Designing a minibinder against a Corynebacterium DUF2383 protein

The target is a DUF2383 domain-containing protein from Corynebacterium, possibly just one domain of it.

Target sequence: MTDLKSTLTGANRDAVVSDMAAFIESSVSGLSGFTGMAIKGAVGAARKADQNVISKGVNRLLPEFADALDPHWRSYRENGAHSGFGDYLEEHHTEVTDSILAVADRNADSIDQPAVAKVYSSVRGKLTGIINDHLGGLGSVIEKHAA

The site is mostly helical and rich in alanine, valine and isoleucine, with some lysines and an arginine. A 94-residue minibinder meets it mainly through helix 1, with further contacts from helices 2 and 4.

Starting binder: DDAEEEAKELLDILVLKIFFFYFLFKFAGVEPSSDVIDDFISDLDDEFRSLRDELGDFDELEELADFLDDLKDERKKAESVDDFMPAIFRRIRR

All structures and effects here come from a prediction model, and real binding may differ. Each variant is built on, and compared with, the best design so far, called the reference. Mutations are always in the binder.

1. Binder Ile13 rests against target Phe34 and Ala38. What happens when I13E puts a charge there? Predicted binding is about the same, and the reference stays. Glu13 keeps both contacts, perhaps through the nonpolar stem of its side chain. Elsewhere, binder Arg93 comes close to the similarly charged target Lys118.

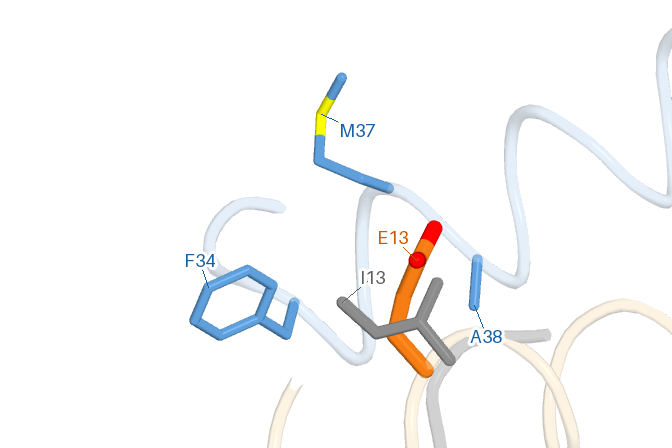
I13E beside target Phe34, Met37 and Ala38, with the old side chain gray, the new one orange and target residues blue. In every panel, a dashed line is a polar contact in that particular model; a bond that most other predictions lack is treated as absent in the text.

2. Binder Lys17 lies along target Ala38, Gly41 and Ala42, while binder Leu24 touches target Val43 and Ala46. How does K17G/L24F fare? Predicted binding is far weaker, so the variant is dropped. Gly17 only grazes the two alanines, and Phe24 keeps the leucine's partners. Lost packing at 17, a helix loosened by glycine or crowding at 24 could each be responsible.

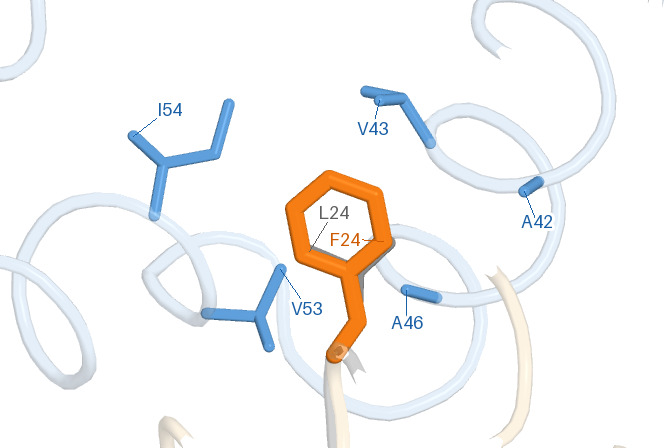
L24F with target Ala42, Val43, Ala46, Val53 and Ile54.

3. Binder Phe23 contacts target Ala108, Ile111 and Val116, and binder Phe89 covers target Ala115, Val116 and Val119. What does F23M/F89Y do? The model finds it about as likely to bind, and the reference stands. Met23 retains the same neighbors, while Tyr89 shifts to target Pro114 and Ala115, away from the valines. Both mutations may be harmless, or their effects may cancel.

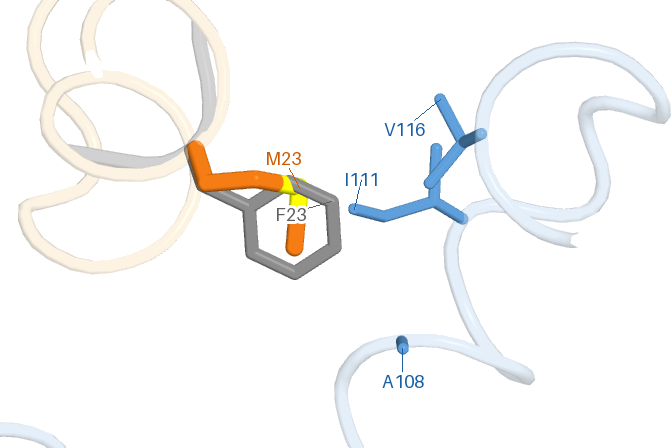
F23M with target Ala108, Ile111 and Val116.

4. Binder Phe21 sits on target Ala45 and Ala46, and binder Phe23 on target Ala108, Ile111 and Val116. Where does F21W/F23P lead? It is less likely to bind, by the model, and is set aside. Trp21 holds both alanines, but Pro23 hardly reaches the target, and binder Phe19 loses target Tyr120 and Val123. Proline, which lacks the backbone NH a helix needs, is the likelier cause, though it is not tested alone.

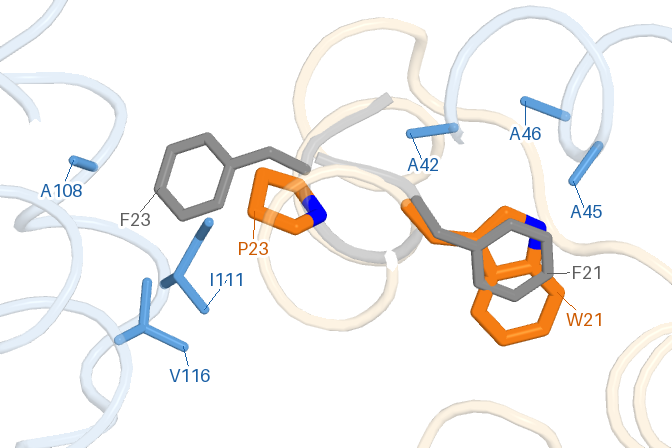
F21W/F23P with target Ala42, Ala45, Ala46, Ala108, Ile111 and Val116.

5. Binder Tyr22 touches target Val116, and binder Pro86 touches target Gln113. What follows from Y22F/P86F? Predicted binding is stronger, and this variant becomes the reference. Phe22 has no lasting target contact, but Phe86 spans target Ile111, Gln113 and Val116. Binder Ile92 also reaches target Val119, although binder Arg90 loses its hydrogen bond to Gln113. Wider nonpolar coverage from helix 4 plausibly explains the gain, but the two mutations share the credit.

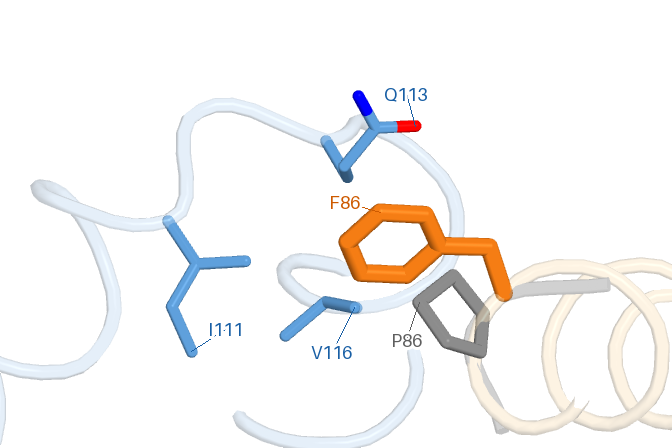
P86F with target Ile111, Gln113 and Val116.

6. Binder Ile13 meets target Phe34 and Ala38, and binder Phe89 meets target Ala115, Val116 and Val119. How does the interface respond to I13V/F89N? Predicted binding weakens, and neither mutation is kept. Val13 preserves its contacts, whereas Asn89 trades its packing for a hydrogen bond to target Gln113. Binder Phe23 and Phe86 also lose target Val116, suggesting that a small polar side chain cannot support this nonpolar cluster.

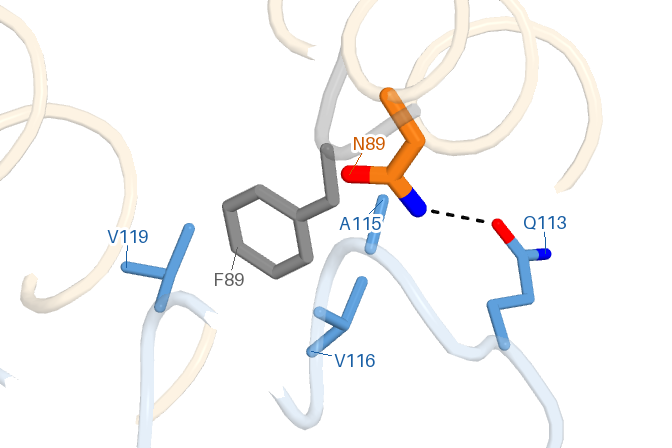
F89N with target Gln113, Ala115, Val116 and Val119.

7. At the end of helix 1, binder Lys26 brushes target Arg60, and binder Ala28 nestles against target Val53 and Lys56. What comes of K26D/A28N? The model rates it far less likely to bind, and it is discarded. It cannot be placed reliably on the target, so no contacts explain the result. Asparagine may be too large for the alanine's space, and both new residues favor helices less than the old ones.

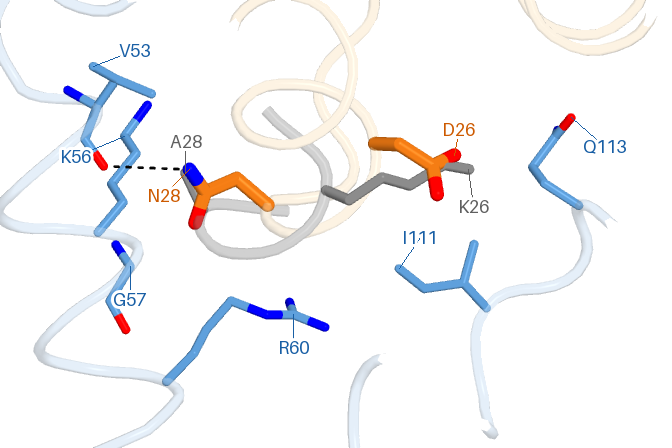
K26D/A28N with target Val53, Lys56, Gly57, Arg60, Ile111 and Gln113.

8. Binder Phe20 reaches target Ile39, Val123 and Leu127, and binder Phe89 lies over target Ala115, Val116 and Val119. What is the effect of F20Y/F89L? Predicted binding is weaker, leaving the reference in place. Tyr20 contacts target Ala38 and Ile39, giving up Val123 and Leu127, while binder Leu89 and Ile92 both lose target Val119. The hydroxyl may suit its oily surroundings poorly, and leucine may lack the ring's reach.

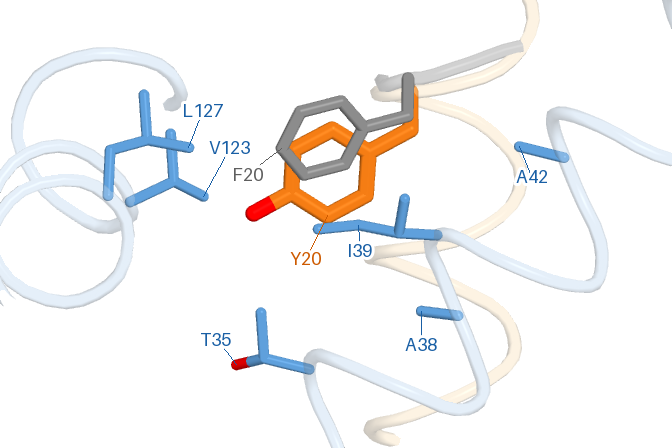
F20Y with target Thr35, Ala38, Ile39, Ala42, Val123 and Leu127.

9. In helix 2, binder Val36 leans on target Ala49. Does the extra carbon of V36I matter? Predicted binding is essentially unchanged, so valine stays. Ile36 touches the same alanine and finds no new partner, which probably explains the lack of gain.

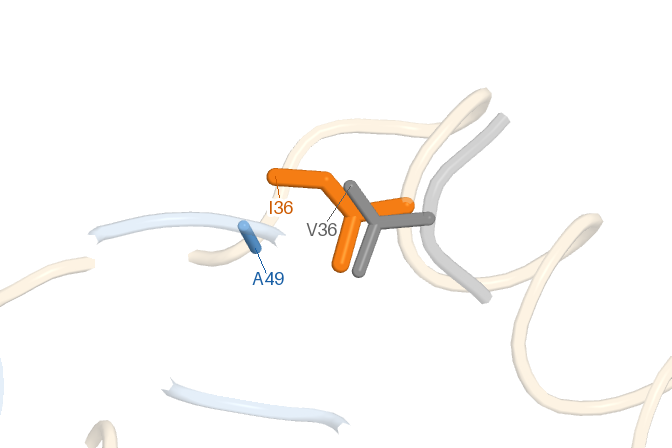
V36I beside target Ala49.

10. Binder Val15 just grazes target Val119, which binder Phe89 covers along with target Ala115 and Val116. How does V15W/F89I turn out? Predicted binding is much weaker, and the variant is rejected. Trp15 settles on Val119, but Ile89 makes no stable target contact, and binder Phe86 loses target Ile111 and Val116. Helix 4 seems to lose its seat, whether from the missing ring at 89, the added bulk at 15 or both.

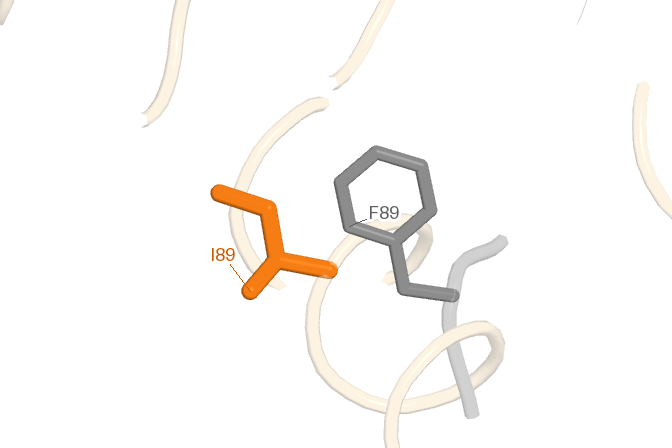
F89I, with the old binder laid onto the new pose and no target residue close enough to draw.

11. Binder Leu24 now touches target Val43, Ala46 and Val53, and binder Phe86 touches target Ile111, Gln113 and Val116. What does L24M/F86Y bring? By the model it is less likely to bind, so the reference holds. Met24 exchanges target Val53 for Ala42, while Tyr86 keeps the same partners. Methionine may fit less snugly than branched leucine, though a cost from the new hydroxyl is also possible.

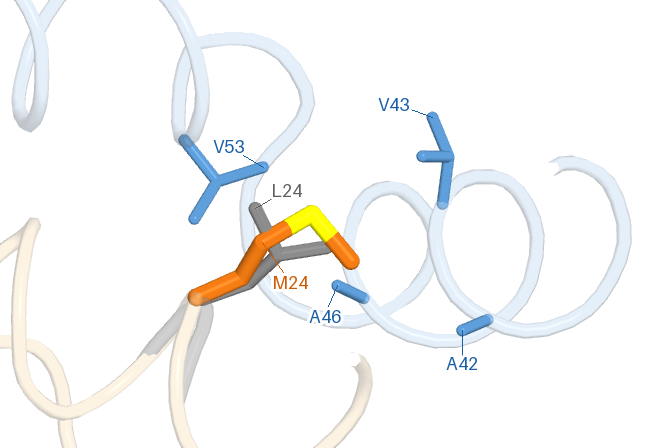
L24M with target Ala42, Val43, Ala46 and Val53.

12. Binder Leu16 lies against target Thr35, Ala38 and Lys126. How does L16M compare? Predicted binding holds level, and the mutation is not carried forward. Met16 meets the same residues, so this spot appears to accept either nonpolar shape.

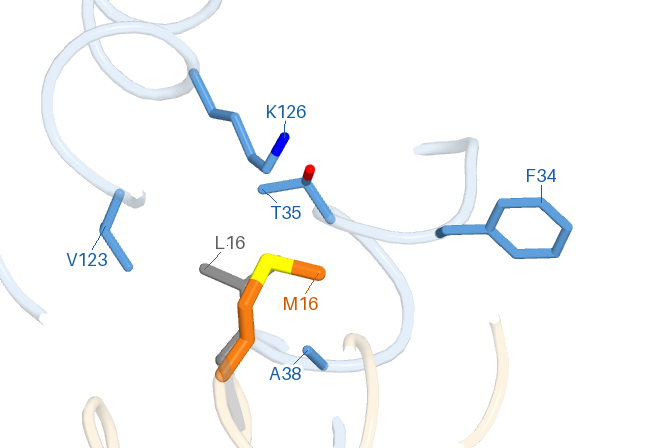
L16M with target Phe34, Thr35, Ala38, Val123 and Lys126.

13. Binder Val15 makes glancing contact with target Val119, while binder Phe19 packs against target Val119, Tyr120 and Val123. What happens with V15G/F19Y? The variant is far less likely to bind, by the model, and goes no further. Gly15 has no consistent contact, and Tyr19 retains only Val119. Binder Phe20 also loses target Leu127, and binder Phe86 loses target Ile111 and Val116. A glycine-weakened helix or a poorly accommodated hydroxyl could produce this broad loosening.

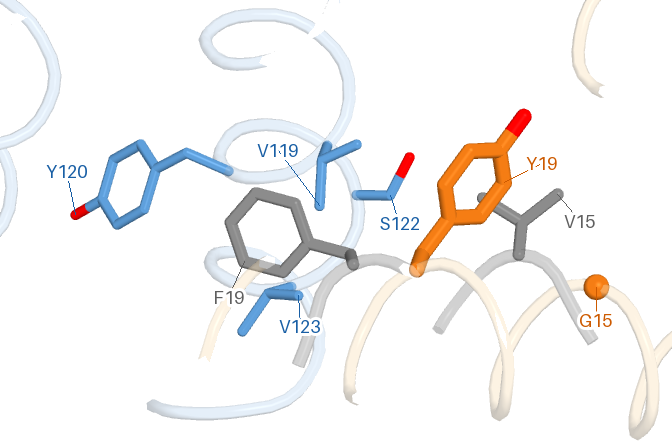
V15G/F19Y with target Val119, Tyr120, Ser122 and Val123.

14. Binder Lys17 runs along target Ala38, Gly41 and Ala42. Binder Phe27 touches target Leu61 and Asn107, and its backbone hydrogen-bonds to target Arg60. Which way does K17Y/F27E go? Predicted binding is weaker, and the reference is retained. Both new residues keep the old contacts, including the backbone bond, but binder Phe23 loses target Ile111 and Val116, and binder Phe40 loses target Ala45. A charge beside leucine may be costly, though the contacts do not single out either mutation.

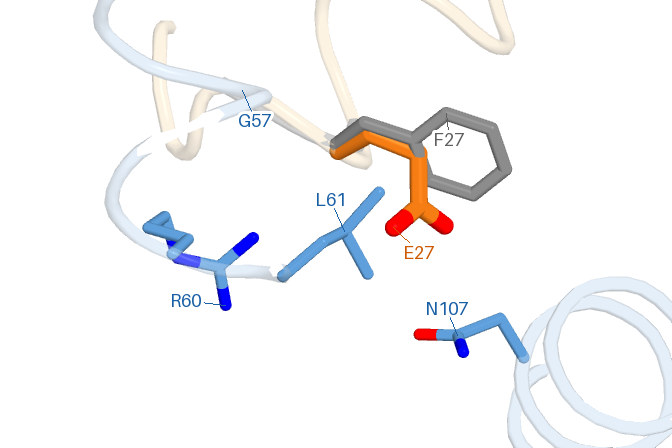
F27E with target Gly57, Arg60, Leu61 and Asn107.

15. Binder Leu24 sits among target Val43, Ala46 and Val53. What does L24W do on its own? Predicted binding becomes far weaker, so leucine remains. Trp24 leaves Val43 and Ala46 to lie against target Val53 and Ile54, hydrogen-bonding to the Val53 backbone. The ring is probably too large for the leucine's place, and the new bond does not make up for it.

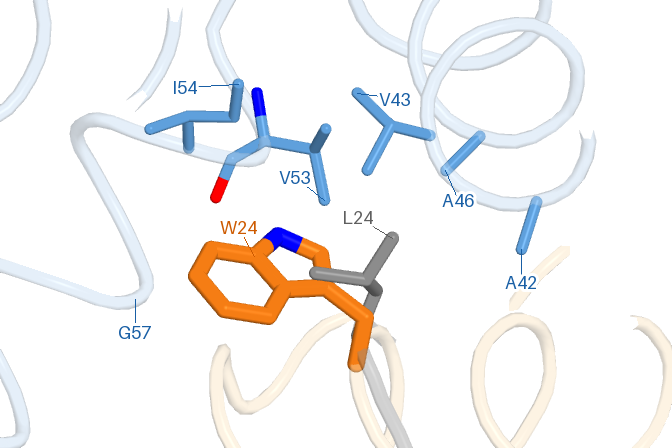
L24W with target Ala42, Val43, Ala46, Val53, Ile54 and Gly57.

16. Binder Phe23 currently contacts target Ile111 and Val116. What does F23M do without a second mutation? Predicted binding is stronger, making this the new reference. Met23 touches only Ile111, binder Leu24 gains target Ala42, and binder Arg90 and Ile92 lose contacts, so packing alone does not explain the gain. Flexible methionine may fit better beside binder Phe86, which shares Ile111. Variant 3, where predicted binding was unchanged, lacked Y22F/P86F and also carried F89Y.

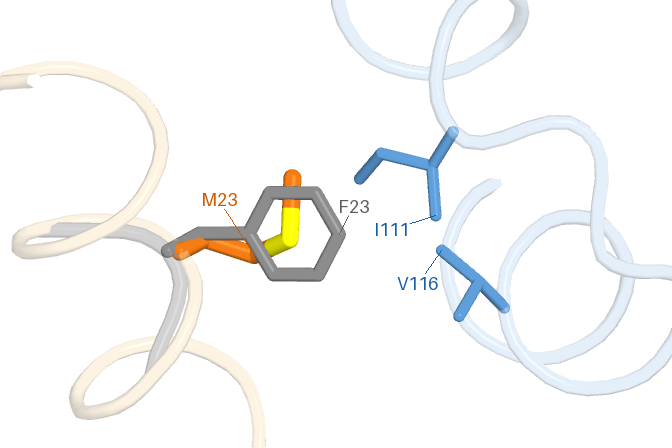
F23M with target Ile111 and Val116.

17. Binder Phe25 rests on target Ala46 and Ala49, and binder Arg93 skims target Lys118. What results from F25L/R93V? The model judges it more likely to bind, and it becomes the reference. Leu25 keeps only Ala46, while Val93 packs against target Ala115 and Lys118. Contacts along helix 1 shift too, with binder Phe21 gaining target Ala42 and binder Ile13 losing target Ala38. Removing a positive charge near the lysine may help, but neither mutation is tested separately.

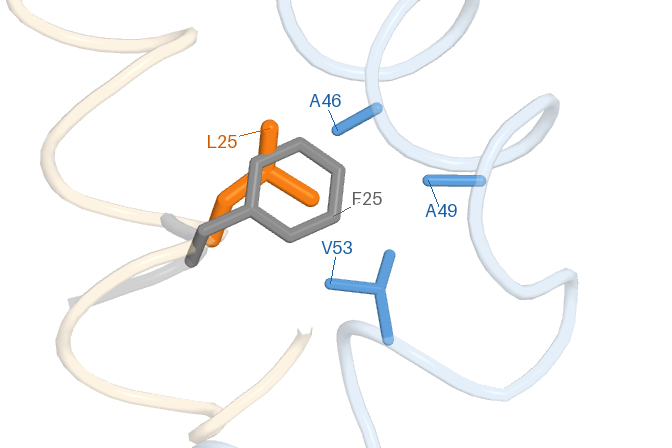
F25L with target Ala46, Ala49 and Val53.

The best design overall carries Y22F/F23M/F25L/P86F/R93V. Its predicted binding is far stronger than that of the start, and its interface is modelled with confidence.

Final binder: DDAEEEAKELLDILVLKIFFFFMLLKFAGVEPSSDVIDDFISDLDDEFRSLRDELGDFDELEELADFLDDLKDERKKAESVDDFMFAIFRRIVR

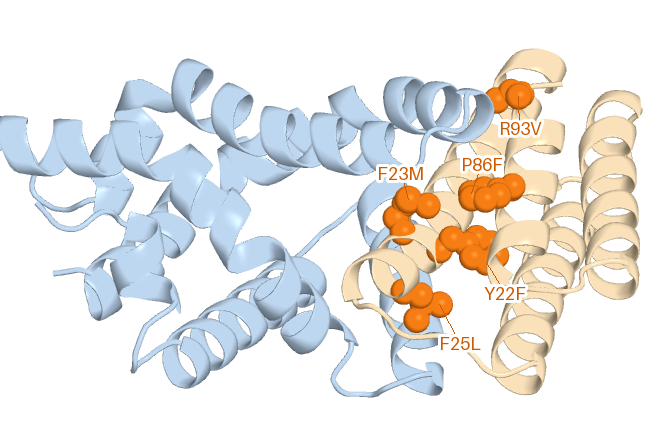
The final complex, with the target pale blue, the binder pale orange and side chains that differ from the start as orange spheres.

The predictions favor a binder that covers this target with well-fitted nonpolar side chains. On helix 1, that means Phe19 against target Val119, Tyr120 and Val123, Phe20 against target Ile39 and Leu127, and Met23 against target Ile111. They favor leucine at 24, among target Val43, Ala46 and Val53, and retain Phe21, Leu25, Phe27 and a small Ala28 nearby. Binder positions 13, 16 and 36 tolerate the substitutions tried singly.

On helix 4, the predictions favor phenylalanines at 86 and 89 over the target patch from Ile111 to Val119, with uncharged Val93 beside target Lys118. Evidence for most individual positions comes from paired mutations and is tentative. Polar support comes from the binder's Phe27 backbone bond to target Arg60 and its Asp43 salt bridge to target Lys48.

The predictions most clearly disfavor tryptophan at 24. They also argue against glycine or proline within helix 1, tyrosine at 19 or 20, smaller nonaromatic side chains at 89, and the K26D/A28N pair.